# Two helices against a topoisomerase: editing a minibinder interface

The starting design was an 81-residue helical minibinder that lay with its first two helices against a largely helical patch of its target, a sequence from Rhizobium DNA topoisomerase IV that may represent a single domain.

Target sequence: MVPTIMNRSQVPLDSRDLETCQRVFDEIRTDHQVTKDSDEAELIASLIISLYRQGVRDPKHLQSMVEVARGLFEPIER

Starting binder: SSKQREAMIELLSIAARHLNEAGDAKGLDVQKDYLERIKNEKSPKKRKKLIREMVDNFIKNHPELPKKIKKRLKELVEEIV

Modelled complex:
């Protein structure tokens, strides 16, 4: 059994869940040149996990949602 | 802002969860299309318009949504814009 921290979500993520999240994380990091272990990388990882636990399981859907939320982190004209 | 980001995450999660639970593949495709358009829109004003349009379209097309959820989605949109 993979050690998993229980969160506010229903069930712990298993290794297949984590593999999916990892692939999305790596794809976003590569596409946007995000340094591993940076504050931005941690934010992206937390967003992916949060959305996955809430039921968003499709990798491309996850990526799009995170990328939209990430875009709101960048300075924008108001 | 951090609050706008959190509101967007909650908004998208609510909508995606509903569409997945309903098995609404067409609705999921519509949401994905809006997300791509929002992601690629550089004008803040047009981006806000797209976000409102996405949510309005979702609510309009899903009358089965509980009133509490519809109200929450509207509150979240106002936090984002």

Along binder helix 1, Arg5, Met8, Ile9, Leu12 and Ala16 covered a hydrophobic stretch that included target Leu47, Leu51, Met65, Leu72 and Phe73. Binder Ser13 and Asn20 hydrogen-bonded to target Gln54 and the backbone of target Gly55, respectively. On helix 2, Leu35 rested on target Ser64, Met65 and Val68, Gln31 hydrogen-bonded to target His61, and Lys32 and Lys39 formed salt bridges with target Asp58 and Glu67.

Every structure and change in binding described here was computed, not measured. Each variant was made by editing the best binder so far, the baseline, and was compared with it.

## The hydrophobic patch and its borders

With methionine in place of Ile9, computed binding stayed about the same. The longer side chain kept this helix 1 position against target Leu47 and Leu51 and also reached target Ala69. The extra reach brought no evident benefit, and isoleucine stayed.

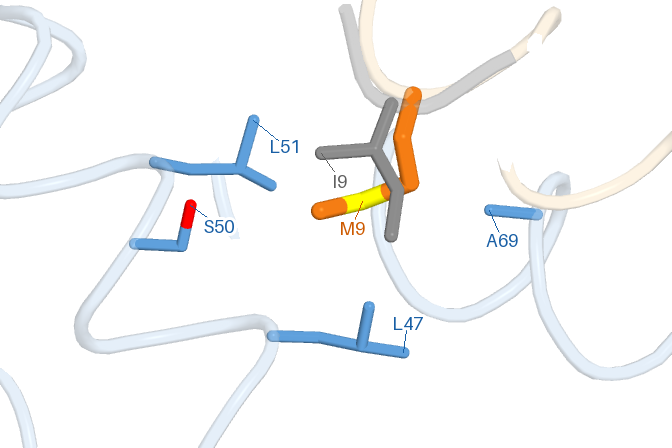
Methionine (orange) in place of binder Ile9 (gray), with target Leu47, Ser50, Leu51 and Ala69 in blue. Here and below, any dashes link polar atoms that lie close in one sampled model; only those that persist from model to model count as bonds in the text.

A variant with arginine in place of Met8, glutamine in place of Asn20, valine in place of Leu35 and methionine in place of Arg47 ranked lower and was dropped. It could not be placed reliably on the target. A charge beside target Leu72 or a shorter side chain over target Met65 and Val68 could have spoiled hydrophobic packing, but no edit was isolated.

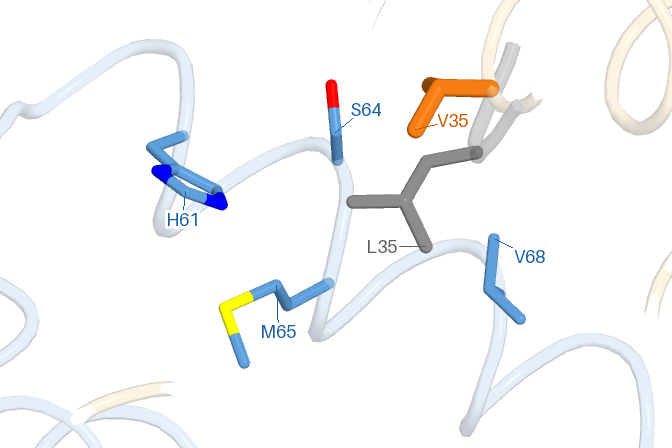
Valine in place of Leu35, overlaid on the baseline pose near target His61, Ser64, Met65 and Val68.

Arginine in place of Lys39, together with tryptophan in place of Arg47, was predicted to destabilize the complex. Lys39 had paired with target Glu67, while Arg47, on helix 3, had no steady partner. Arginine preserves lysine's charge but changes its geometry. With the variant's position uncertain, either edit could have been responsible, and neither was kept.

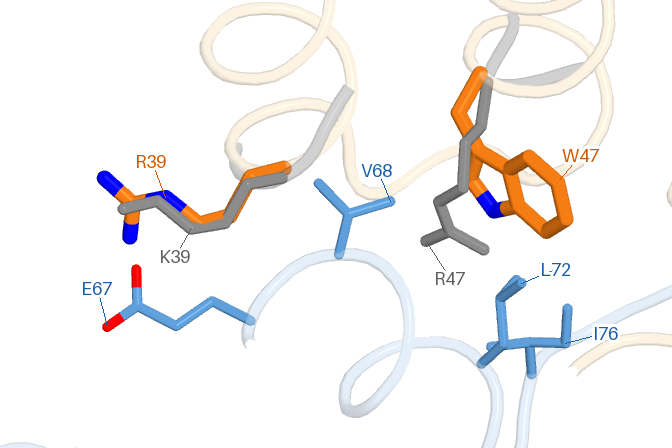
Arginine in place of Lys39 and tryptophan in place of Arg47, overlaid on the baseline pose with target Glu67, Val68, Leu72 and Ile76.

Threonine in place of Arg17 had an essentially neutral predicted effect. The arginine on helix 1 had only grazed target Gln54, whereas threonine hydrogen-bonded to that residue's backbone. Such a bond may gain little over a bond to water. The starting design remained the baseline.

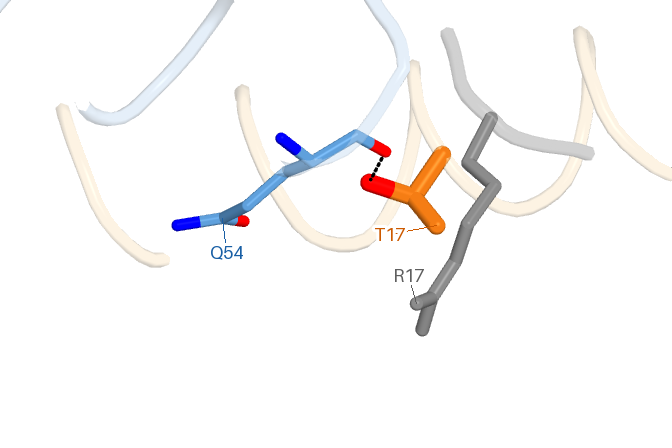
Threonine in place of Arg17, beside target Gln54.

## Along helix 1

With glutamine in place of Arg5 and glutamate in place of Lys68, computed binding went up. Arg5 had lain against target Leu43, Ala69 and Phe73, while glutamine hydrogen-bonded to both the backbone and side chain of target Arg70. Binder Ser13 also lost its packing against target Gln54. A neutral amide plausibly suited the neighborhood of a target arginine better than another positive charge. Position 68, on helix 4, had no steady contact in either form, but its charge reversal may have contributed. Both edits entered the baseline.

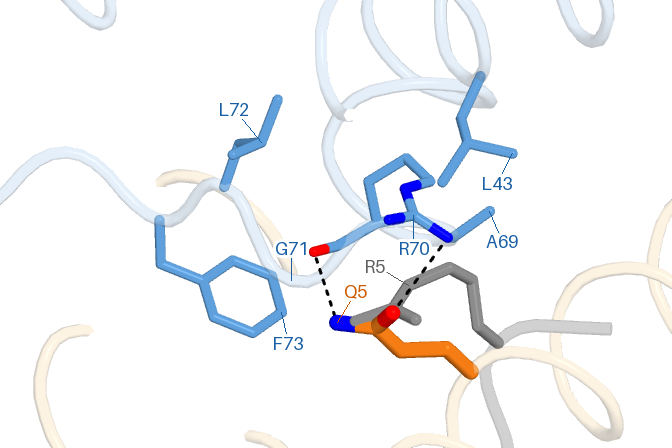
Glutamine in place of Arg5, with target Leu43, Ala69, Arg70 and Phe73.

Valine in place of Leu12, paired with aspartate in place of Asn20, was expected to give a much weaker binder. Leu12 had covered target Met65 and Ala69, and Asn20 had rested on target Gly55. No dependable structure emerged for the complex. Valine may have been too short, or aspartate's charge unwelcome beside the target loop. The pair was discarded.

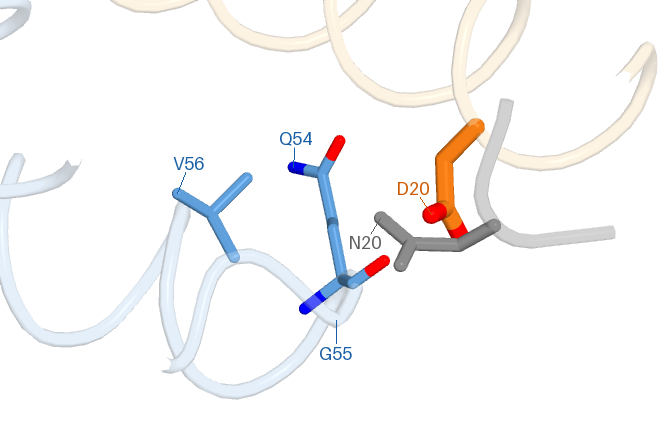
Aspartate in place of Asn20, near target Gln54, Gly55 and Val56.

Lysine in place of Ser13 was predicted to stabilize the complex. By now the serine only brushed target Leu51 and Gln54. Lysine packed against both and hydrogen-bonded to target Ser50, suggesting that a long hydrocarbon stem with a polar tip could span a gap that serine could not. Lys13 was carried forward.

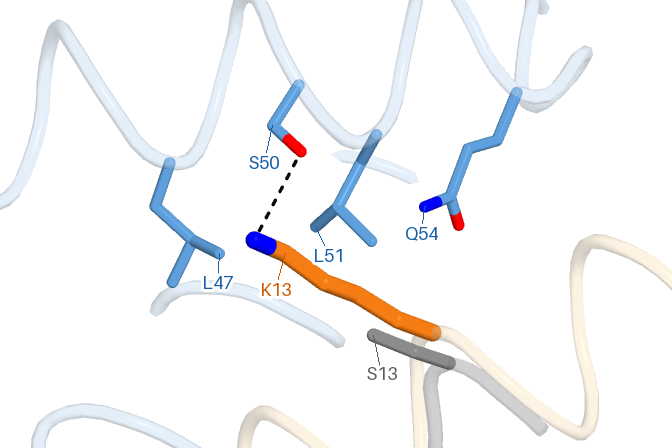
Lysine in place of Ser13, with target Leu47, Ser50, Leu51 and Gln54.

For phenylalanine in place of Leu12, histidine in place of Asn40, alanine in place of Lys42 and tryptophan in place of Arg47, the predicted effect was strongly negative. The ring at 12 reached target Val68 and Ala69 as well as Met65. Position 47 traded target Phe73 for Pro75, and light contacts at 40 and 42 dwindled. Meanwhile, binder Lys13 lost its hold on target Ser50 and Gln54, and binder Gln31 its bond to target His61. Added bulk may have pried those contacts apart. The baseline stood.

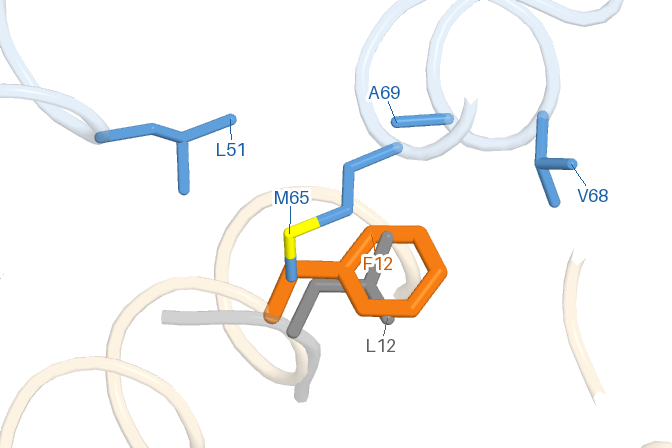
Phenylalanine in place of Leu12, among target Leu51, Met65, Val68 and Ala69.

## Around target His61 and Met65

Aspartate in place of Gln31 sent computed binding sharply down and was not adopted. Glutamine had reached from helix 2 to hydrogen-bond with target His61. The variant had no reliable placement, but aspartate is shorter, charged and lacks the amide's donor group, so it probably could not reproduce that bond.

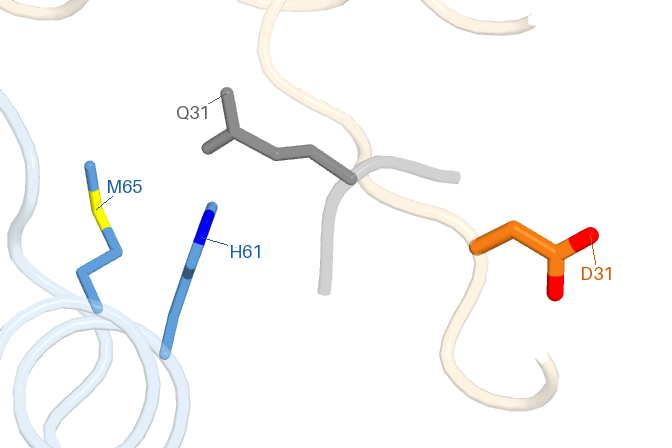
Aspartate in place of Gln31, overlaid on the baseline pose beside target His61 and Met65.

With glycine in place of Ala16, the design ranked lower. Alanine's light contact with target Val56 and Met65 disappeared along with its methyl group. Glycine also tends to loosen helices, so either effect might have mattered in this background. The baseline kept alanine.

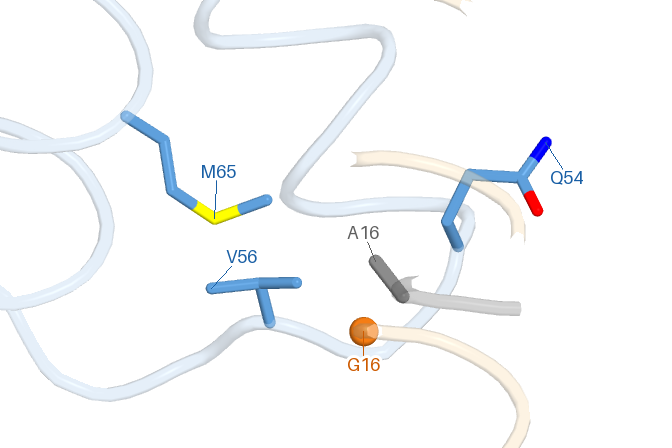
Glycine in place of Ala16, near target Gln54, Val56 and Met65.

Alanine in place of Leu28 was predicted to destabilize the complex greatly. Leucine, on helix 2, had leaned against target His61, and without it the binder's position was uncertain. Losing that packing may have been costly in this particular sequence. The baseline was unchanged.

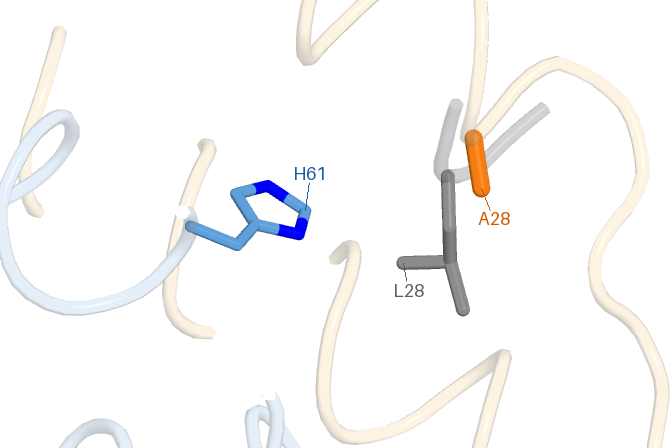
Alanine in place of Leu28, overlaid on the baseline pose next to target His61.

## The flanks, from target Ser50 to Glu67 and Arg70

A variant carrying methionine in place of Gln5, tyrosine in place of Lys13, tyrosine in place of Ile38 and threonine in place of Lys42 ranked far lower. Methionine still touched target Arg70 but lost glutamine's hydrogen bonds, and Tyr13 bonded to target Gln54 instead of Ser50. Tyr38, on helix 2, reached target Phe73 as well as Val68, while Thr42 lost the loop's faint contacts. The new packing apparently did not make up for the lost bonds, and none of the edits was kept.

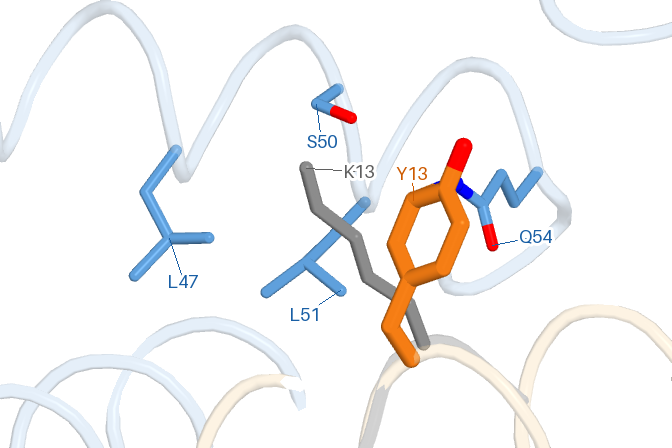
Tyrosine in place of Lys13, with target Leu47, Ser50, Leu51 and Gln54.

Glutamate in place of Ile9, with serine in place of Lys13, left computed binding roughly level. Glutamate still lay against target Leu47 and added a salt bridge to target Arg70. However, binder Gln5 lost its bond to that side chain, serine gave up the bond to target Ser50, and binder Arg17 came near the like-charged target Arg8. Gains and losses may have cancelled, and the baseline stayed.

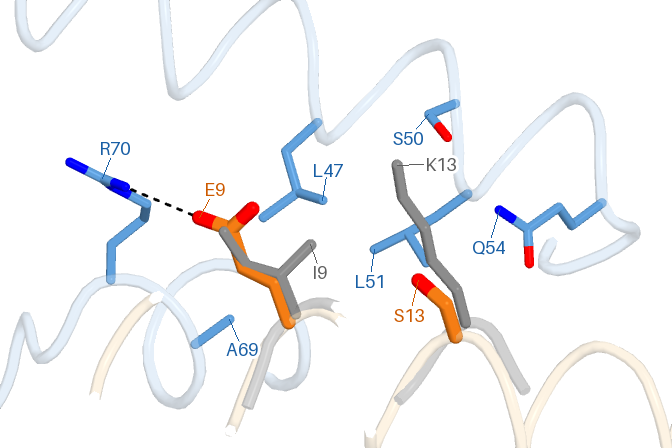
Glutamate in place of Ile9 and serine in place of Lys13, with target Leu47, Ser50, Gln54 and Arg70.

Tyrosine in place of Lys39 had a large negative predicted effect. The ring touched target Glu67 and Val68 and hydrogen-bonded to target His32, but the salt bridge was gone. The binder shifted, bringing helix 1 against target Leu72 and Phe73 while breaking the bonds from binder Gln5 to target Arg70 and from binder Glu36 to target Ser64. Lysine, which was retained, seemed to help hold the whole interface in register.

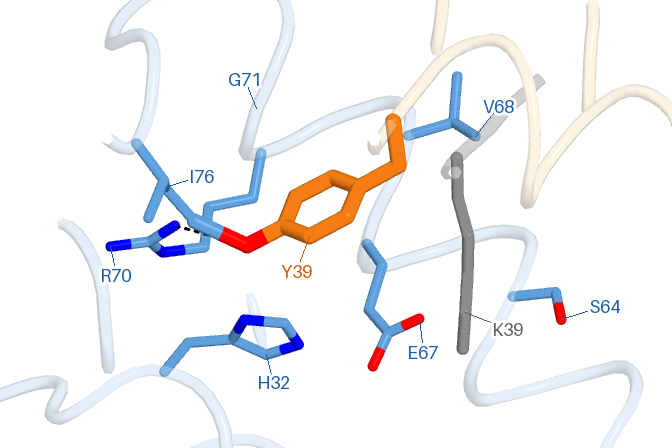
Tyrosine in place of Lys39, with target His32, Ser64, Glu67, Val68 and Arg70.

## Both helices near target Val56, Asp58 and His61

Arginine in place of Gln5, phenylalanine in place of Lys13, glycine in place of Ala16 and valine in place of Lys32 were together expected to make a far weaker binder. The edits replaced the partners of target Arg70, Ser50 and Asp58 all at once, which may explain why no trustworthy arrangement was found. The variant was set aside.

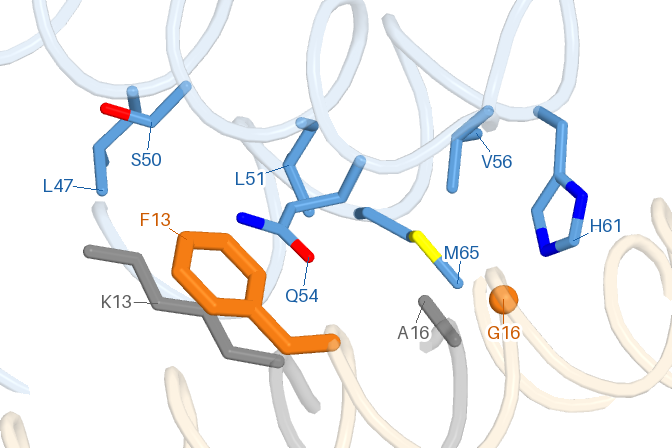
Phenylalanine in place of Lys13 and glycine in place of Ala16, near target Ser50, Leu51, Gln54, Val56 and Met65.

With glycine in place of Ala16, alanine in place of Leu28, alanine in place of Asp33 and serine in place of Asn57, the design ranked higher and became the baseline. Gly16 skimmed target Gln54, Val56 and Met65, Ala28 kept only a slight touch on target His61, and binder Arg17 settled against target Gln54. Positions 33 and 57, on helices 2 and 3, had no steady target contact before or after.

The contacts do not explain this result, since the first two edits had each lowered computed binding alone. The combination may have altered the binder's own packing or charge balance, but no single edit can take the credit.

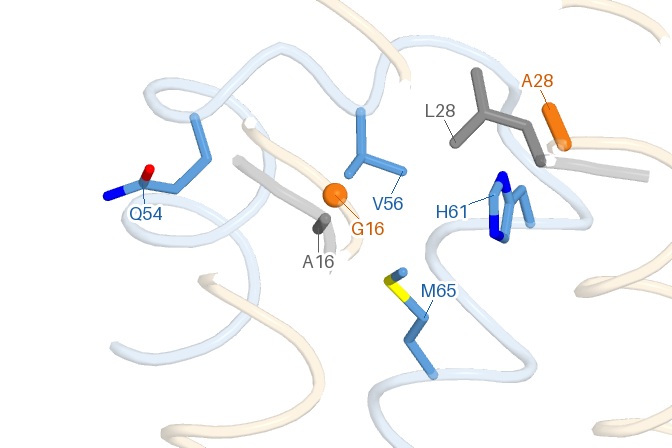
Glycine in place of Ala16 and alanine in place of Leu28, with target Gln54, Val56, His61 and Met65.

On this new baseline, aspartate in place of Gln31 was predicted to destabilize the complex severely. This time the structure could be read: aspartate scarcely reached target His61, and the hydrogen bond was missing. New contacts from binder Leu12 to target Ala69 and binder Arg17 to target Gln54 evidently did not compensate. Glutamine stayed, now favored in two backgrounds.

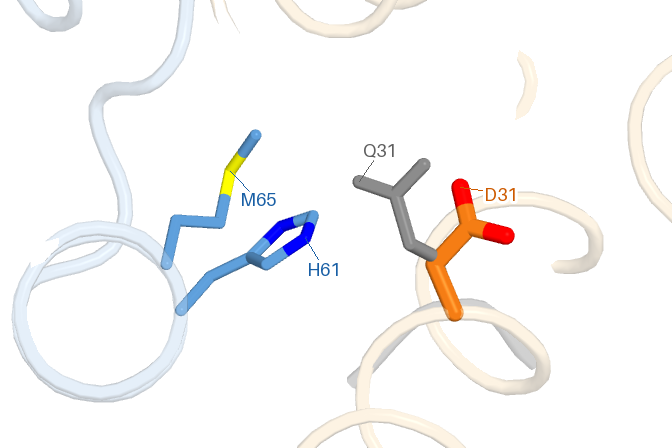
Aspartate in place of Gln31, with target His61 and Met65.

For leucine in place of Arg17, serine in place of Ala28, asparagine in place of Lys32 and methionine in place of Lys42, computed binding went down steeply. The complex could not be modelled with confidence. Neutral asparagine cannot replace lysine's salt bridge to target Asp58, which is one plausible cause, though removing arginine from beside target Gln54 is another. These edits went no further.

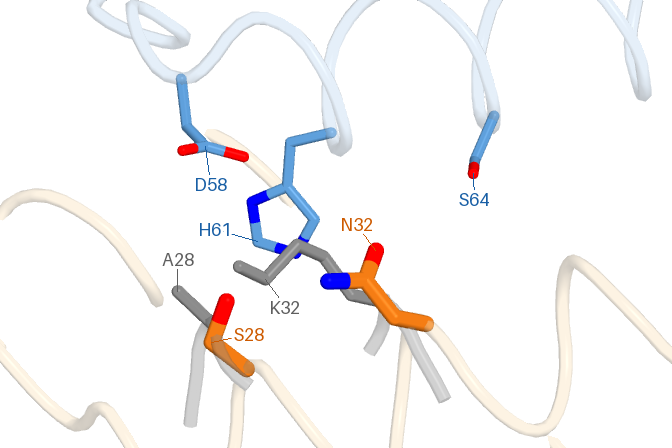
Asparagine in place of Lys32 and serine in place of Ala28, near target Asp58, His61 and Ser64.

A variant with arginine in place of Gln5, leucine in place of Lys13, leucine in place of Ala28 and valine in place of Lys32 ranked much lower and was dropped. In a shifted pose, Arg5 lay on target Phe73, which binder Arg47 no longer covered. Leu13 met target Leu51, and Val32 met target His61, which Leu28 only grazed. The polar links to target Arg70, Ser50 and Asp58 were all gone, suggesting that packing was a poor substitute.

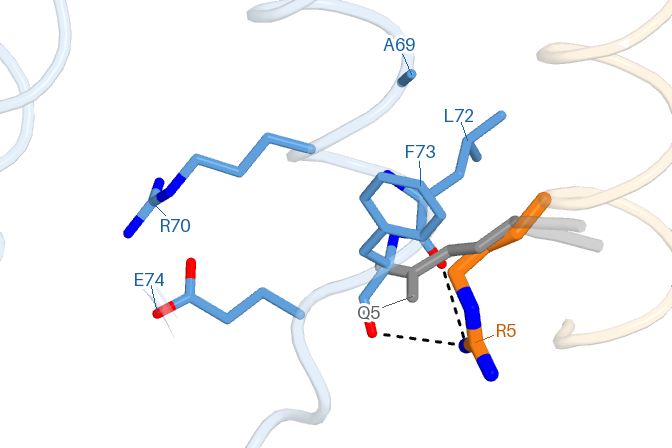
Arginine in place of Gln5, with target Ala69, Arg70, Leu72 and Phe73.

## The whole interface

The best design overall had glutamine in place of Arg5, lysine in place of Ser13, glycine in place of Ala16, alanine in place of both Leu28 and Asp33, serine in place of Asn57 and glutamate in place of Lys68. It was expected to be a far stronger binder than the start, and its interface was predicted with confidence.

Final binder: SSKQQEAMIELLKIAGRHLNEAGDAKGADVQKAYLERIKNEKSPKKRKKLIREMVDSFIKNHPELPKEIKKRLKELVEEIV

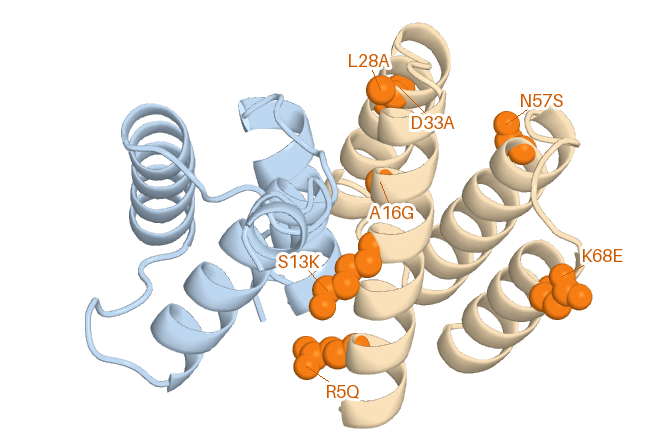
The final complex, with the target in pale blue, the binder in pale orange and side chains that differ from the start as orange spheres.

The predictions favor a hydrophobic center of moderate bulk, with binder Met8, Ile9, Leu12, Leu35 and Ile38 covering target Leu47, Met65, Val68 and Ala69. Position 9 appeared tolerant, whereas variants that shrank or enlarged Leu12, or shrank Leu35, ranked lower, though always alongside other edits.

Around that center, they favor polar side chains long enough to reach specific partners. The clearest cases are binder Gln31 for target His61, binder Lys39 for target Glu67 and binder Lys13 for target Ser50, each tested by a lone edit. Glutamine at 5 for target Arg70 and lysine at 32 for target Asp58 draw their support from combined edits.

The predictions argue against aspartate at 31 and against trading these polar residues for aromatic or aliphatic ones, even when new packing appears. Small residues at 16 and 28 were favored only together with the edits at 33 and 57, so those four are best treated as a set.